Target, a response regulator from Verrucomicrobiota: MRVLVADDDRDMAAALADCVQACGHEVVDTVTSGGLAVIQSFARHAPDAVLLDILMPRCNGLTVCHALLSRAPKTRVIFISGSVDRVHPFVESCGSVACLSKPVSLIELRAALDAPAE

Starting binder, a 78-residue minibinder: SEEMQKKMVEYFEELVEGVKELEEEAKTKEQKEVVAEVVEKFEELLKRLKKAASEEEMKEIYEASKKLLDKAYKALMQ

The site was a largely helical face of the target, with hydrophobic patches around L36 and I39, L62 to A67, and P89 to V91. Helix 1 of the binder lay against target L62, T63, H66 and P89 to V91. Helix 3 ran from target H66 to L36 and Q40, with a salt bridge from binder D70 to target R71. All structures and binding changes below were computed predictions, not measurements. Replacements are always in the binder, and the parent sequence means the best design up to that step.

## Step 1: E21H

Judged against the parent sequence, E21H conferred no appreciable change in predicted binding. In helix 1, the glutamate had only grazed target N60, and the histidine grazed target R58 instead. A new backbone hydrogen bond between binder K7 and target H88 brought no evident benefit, and the replacement was not kept.

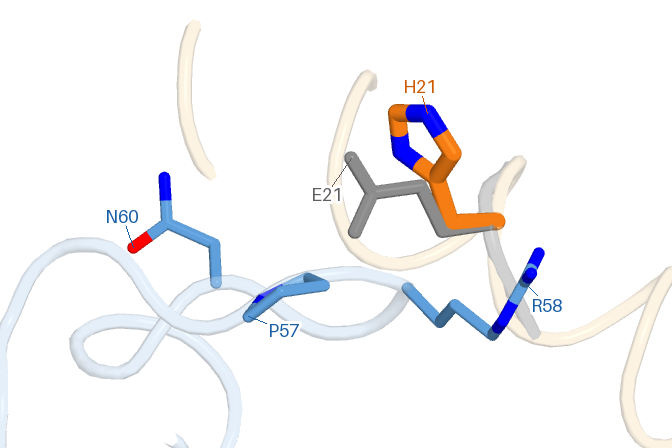
E21H beside target P57, R58 and N60, with the old side chain in gray, the new one in orange and target residues in blue. These views use one predicted model apiece and draw its polar contacts as dashes; the text counts only contacts that most of the models share.

## Step 2: E21S

For predicted binding, E21S was inconsequential. The serine formed a hydrogen bond to the backbone of target R58, while binder M4 lost contact with target F90. A polar bond at the rim competes with water, which may explain the lack of a net gain. E21 was retained.

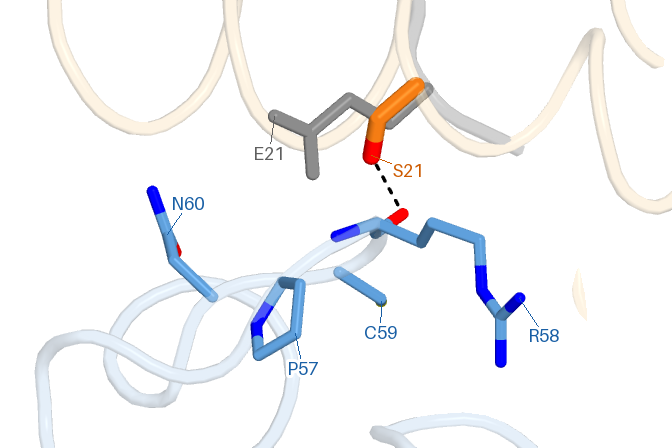
E21S with target P57, R58, C59 and N60.

## Step 3: E21K

Relative to the parent sequence, E21K gave an equivalent predicted binder and was set aside. The lysine made no lasting contact with the target. Since even a reversal of charge was tolerated, position 21 appeared to contribute little.

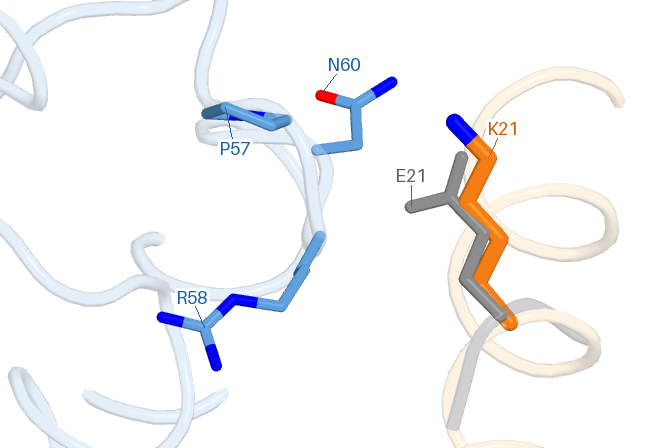
E21K near target P57, R58 and N60.

## Step 4: L15N, Y62L and Y73H

Per the model, L15N, Y62L and Y73H together probably impaired recognition of the target, and were discarded. The variant could not be placed reliably. In the parent sequence, binder L15 had rested on target L62, T63 and H66, binder Y62 on target H66, and binder Y73 on target L36, I39, T63 and A67. Smaller or more polar residues plausibly weakened this packing, but no single replacement could be blamed.

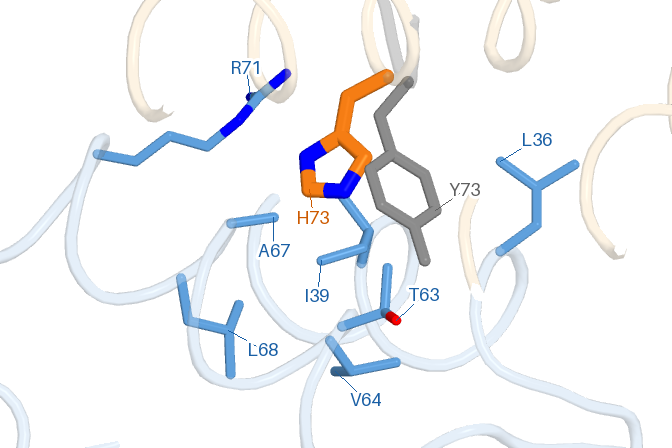
Y73H, with the variant laid onto the earlier design's pose, among target L36, I39, T63, A67 and R71.

## Step 5: Y73L

The Y73L variant, modelled with the target, was seemingly a stronger binder and became the parent sequence. In helix 3, the leucine kept the tyrosine's contacts with target I39 and A67, gave up target L36 and T63, and reached target R71. Binder E14 gained backbone hydrogen bonds to target N60 and T63, and binder E21 met target C59, although binder L76 left target L36. A purely nonpolar side chain may have suited this hydrophobic patch better than one bearing a hydroxyl.

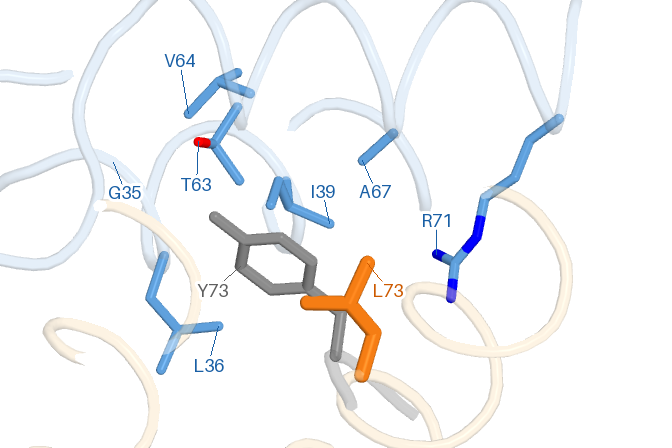
Y73L among target L36, I39, T63, A67 and R71.

## Step 6: K7Q, V19Y and L69G

Judged against the parent sequence, K7Q, V19Y and L69G conferred greatly improved predicted binding, and all were carried forward. Binder Q7 lay against target P89, as the lysine had. Binder V19 had scarcely reached target T63, whereas Y19 covered target T63, H66 and A67 and hydrogen-bonded to H66. Binder L69 had occupied that same surface, which G69 only skimmed. The glycine therefore seemed to make room for the tyrosine, although this step could not apportion the credit.

Nearby, binder Y11 lost its hydrogen bond to target H66, and the backbone bond to target T63 passed from binder E14 to L15. Binder L22 moved from target L36 to G35.

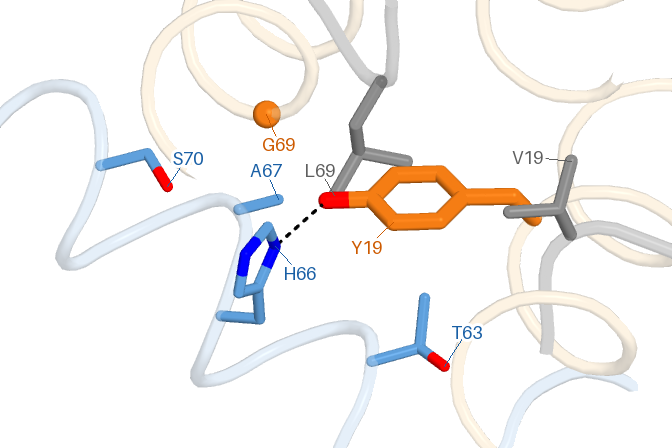
L69G and V19Y with target T63, H66, A67 and S70.

## Step 7: L73F

For predicted binding, L73F was beneficial, and the variant became the parent sequence. The leucine had by now been contacting target I39, A67, L68 and R71. The phenylalanine gave up target A67 but extended to target F42 and A43, while binder D70 lost its packing against target R71. The ring probably filled the hydrophobic pocket more fully without restoring the original tyrosine's hydroxyl.

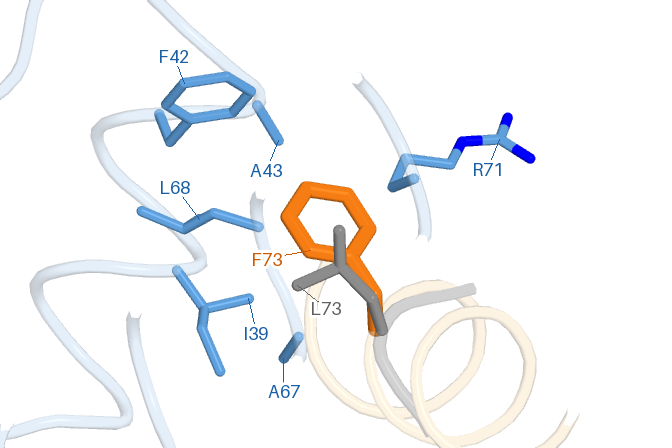
L73F among target I39, F42, A43, A67, L68 and R71.

## Step 8: Q7E, G69L and D70E

Relative to the parent sequence, Q7E, G69L and D70E made a far poorer predicted binder, with no dependable bound arrangement, and were dropped. Binder Q7 had contacted target H88 and P89, and binder D70 had formed the salt bridge to target R71. The restored leucine at position 69 may have competed with binder Y19 for space over target H66 and A67, but the two glutamates could also have contributed.

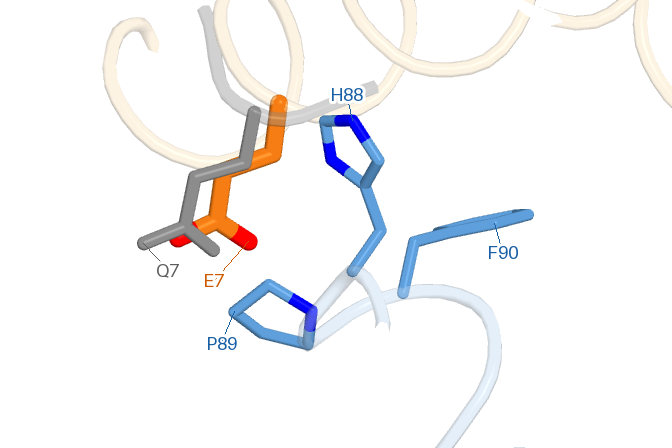
Q7E near target H88, P89 and F90.

## Step 9: Q7M

Per the model, Q7M probably left recognition of the target intact. The methionine still rested on target P89, but the backbone hydrogen bond to target H88 disappeared. Neither that bond nor a polar side chain seemed essential here, and Q7 stayed.

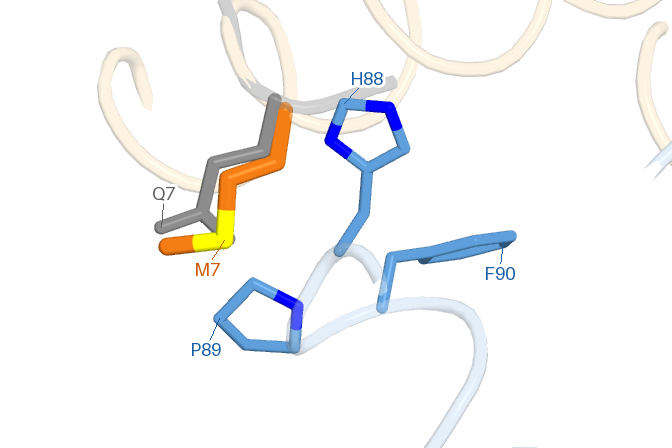
Q7M beside target H88, P89 and F90.

## Step 10: E14K, E44A and A53K

The variant carrying E14K, E44A and A53K, modelled with the target, was seemingly no different as a binder and was not adopted. Like the glutamate, binder K14 lay against target L62 and kept the backbone hydrogen bond to target N60, contacts that need no particular charge. Binder positions 44, in helix 2, and 53, in a loop, had no stable target contact before or after.

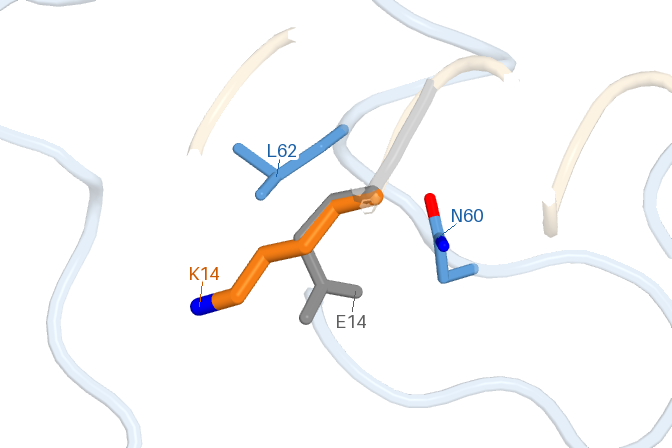
E14K with target N60 and L62.

## Step 11: L15P

Judged against the parent sequence, L15P conferred sharply diminished predicted binding and was rejected. The leucine had nestled against target L62, T63 and H66, with a backbone hydrogen bond to T63. The proline retained only a glancing contact with target T63. Lost central packing was the likely cause, perhaps compounded by distortion of helix 1, since proline lacks the amide hydrogen used in helical bonding.

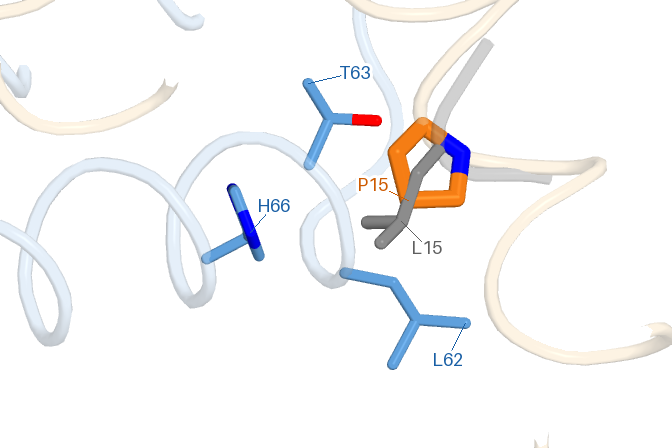
L15P facing target L62, T63 and H66.

## Step 12: L76F

For predicted binding, L76F was harmful, so L76 remained. Near the end of helix 3, the leucine had contacted target L36 and I39 and made a backbone hydrogen bond to target Q40. The phenylalanine kept only target L36. Binder L22 shifted from target G35 to L36, and hydrogen bonds were lost from binder L15 to target T63 and from binder E25 to the target L36 backbone. The ring was apparently too bulky here and disturbed the seating of helix 1.

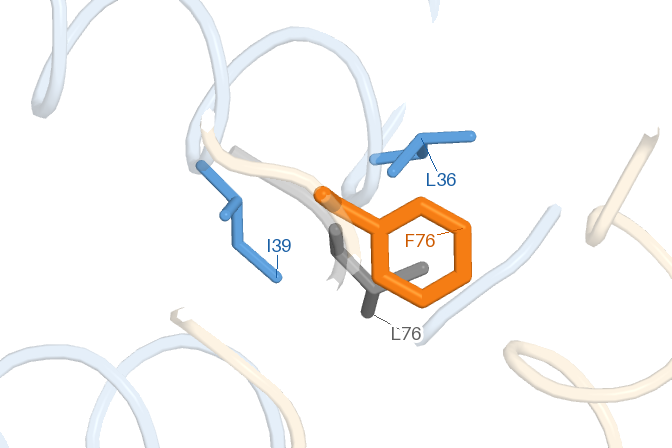
L76F against target L36 and I39.

## Step 13: Q7H

Relative to the parent sequence, Q7H produced an equivalent predicted binder and was not retained. The histidine preserved contact with target P89 but lost the backbone hydrogen bond to target H88, which bonded to binder E14 instead. As with methionine, position 7 appeared tolerant.

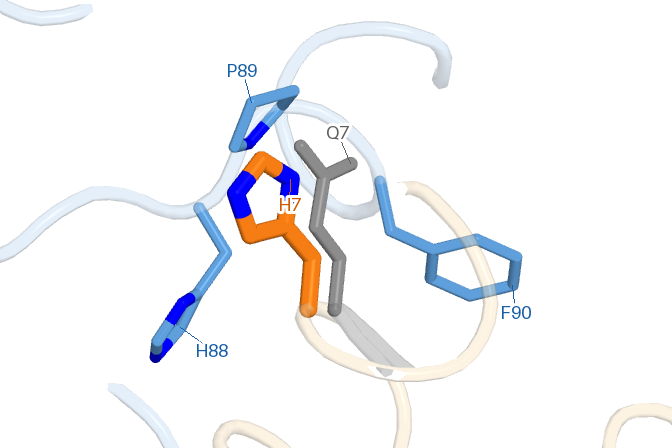
Q7H beside target H88, P89 and F90.

## Step 14: Q7Y, E14T and G18S

Per the model, Q7Y, E14T and G18S probably impaired recognition severely, and none was kept. Binder Y7 added target F90 to its contact with P89 but lost the bond to target H88. Binder T14 lost the backbone bond to target N60 and only brushed target L62. Binder S18 pressed against target T63, which the glycine had merely approached, and the backbone bond from binder L15 to that threonine vanished. Added bulk at position 18 may have pushed helix 1 away, although no variant isolated this effect.

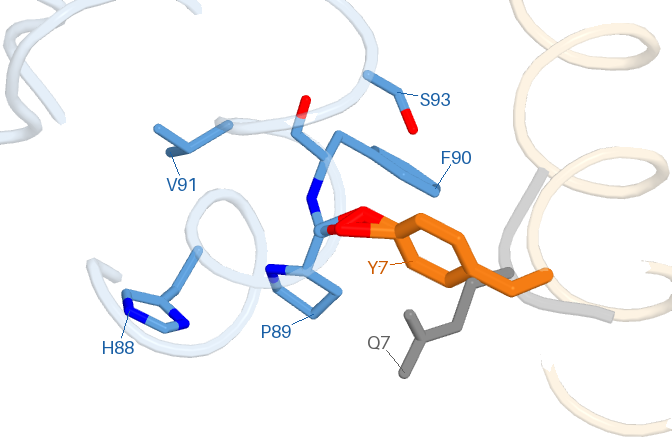
Q7Y with target H88, P89, F90, V91 and S93.

## Step 15: Y19L

The Y19L variant, modelled with the target, was seemingly a weaker binder and was discarded. The leucine reached target T63 but lost the tyrosine's packing against target H66 and A67 and its hydrogen bond to H66. Binder F42 also left target H66, and binder D70 ceased packing against target S70. A restored bond from binder Y11 to target H66 and contact between binder F73 and target A67 did not compensate, suggesting that the tyrosine's reach or hydroxyl mattered.

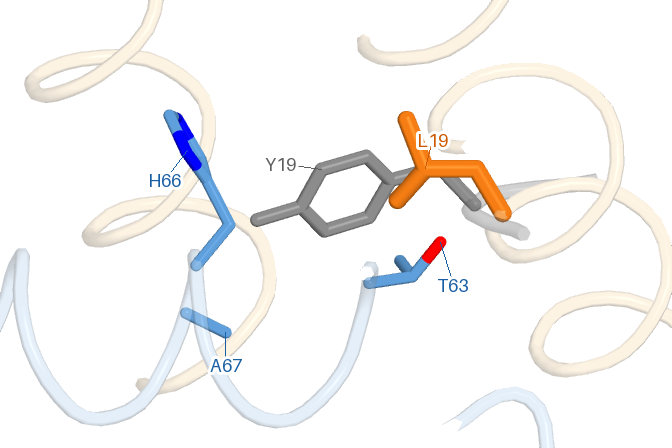
Y19L over target T63, H66 and A67.

## Step 16: E14P

Judged against the parent sequence, E14P conferred essentially no change in predicted binding, and E14 was kept. The proline lost the backbone hydrogen bond to target N60 and only skirted target L62 and T63. The contacts did not explain why a helix-disrupting residue was tolerated, but the contrast with L15P suggested that position 14 bore much less of the interface.

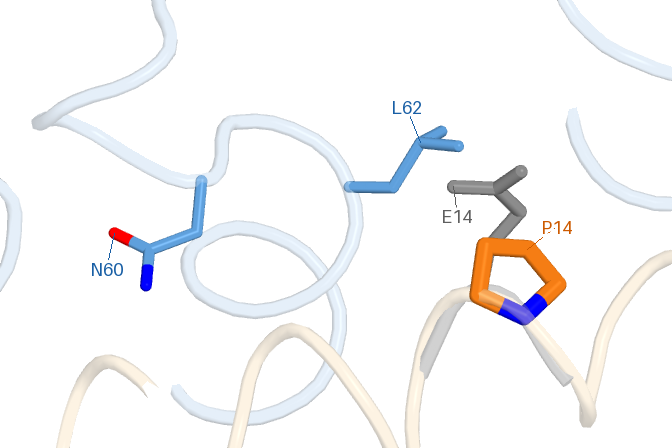
E14P near target N60 and L62.

## Step 17: Y19V

For predicted binding, Y19V, a return to the starting residue, was harmful and was rejected. The valine made only marginal contact with target T63 and none with target H66 or A67. Again, binder Y11 regained its bond to target H66 while binder F42 lost contact with it. Together with Y19L, this indicated that the tyrosine itself contributed, at least alongside binder G69.

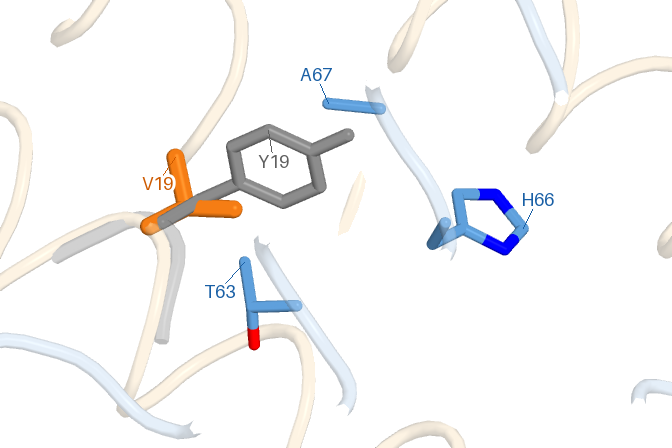
Y19V with target T63, H66 and A67.

## The resulting design

The best design came from step 7 and differed from the start by K7Q, V19Y, L69G and Y73F. It had a confidently modelled interface and was predicted to bind far better than the starting binder.

Final binder: SEEMQKQMVEYFEELVEGYKELEEEAKTKEQKEVVAEVVEKFEELLKRLKKAASEEEMKEIYEASKKLGDKAFKALMQ

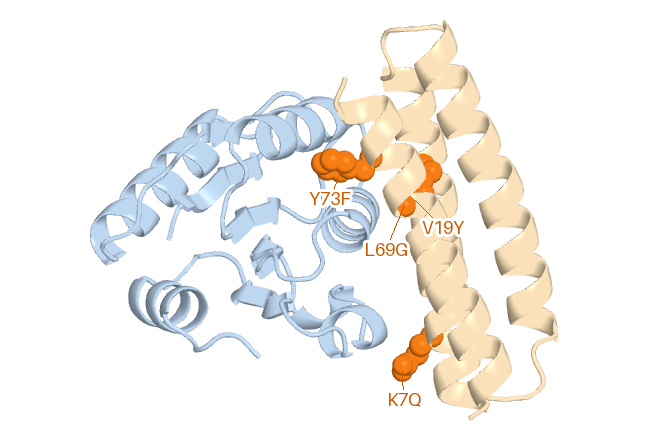
The whole final complex, with the target in pale blue, the binder in pale orange and the side chains that differ from the start as orange spheres.

The predictions favored a binder that covered target L62, T63, H66 and A67 with leucine at position 15 and tyrosine at position 19, the latter hydrogen-bonded to target H66. Glycine at position 69 appeared to leave room for that ring, though it was never tested alone. The pocket lined by target I39, F42, A43, L68 and R71 favored a large nonpolar residue at binder position 73, with phenylalanine preferred to leucine and leucine to tyrosine. Target L36 and I39 were better matched by leucine than by phenylalanine at binder position 76. Binder M8 and Y11 against the target F90 region and the salt bridge from binder D70 to target R71 completed the interface, but were not individually probed.

Binder positions 7, 14 and 21 accepted varied side chains without predicted gain. The predictions argued against proline at position 15, smaller aliphatic residues at 19 and aromatic bulk at 76. Less certainly, because the evidence came from combined replacements, they also disfavored polar residues at 15 and 73, and added bulk at 18 or, beside binder Y19, at 69.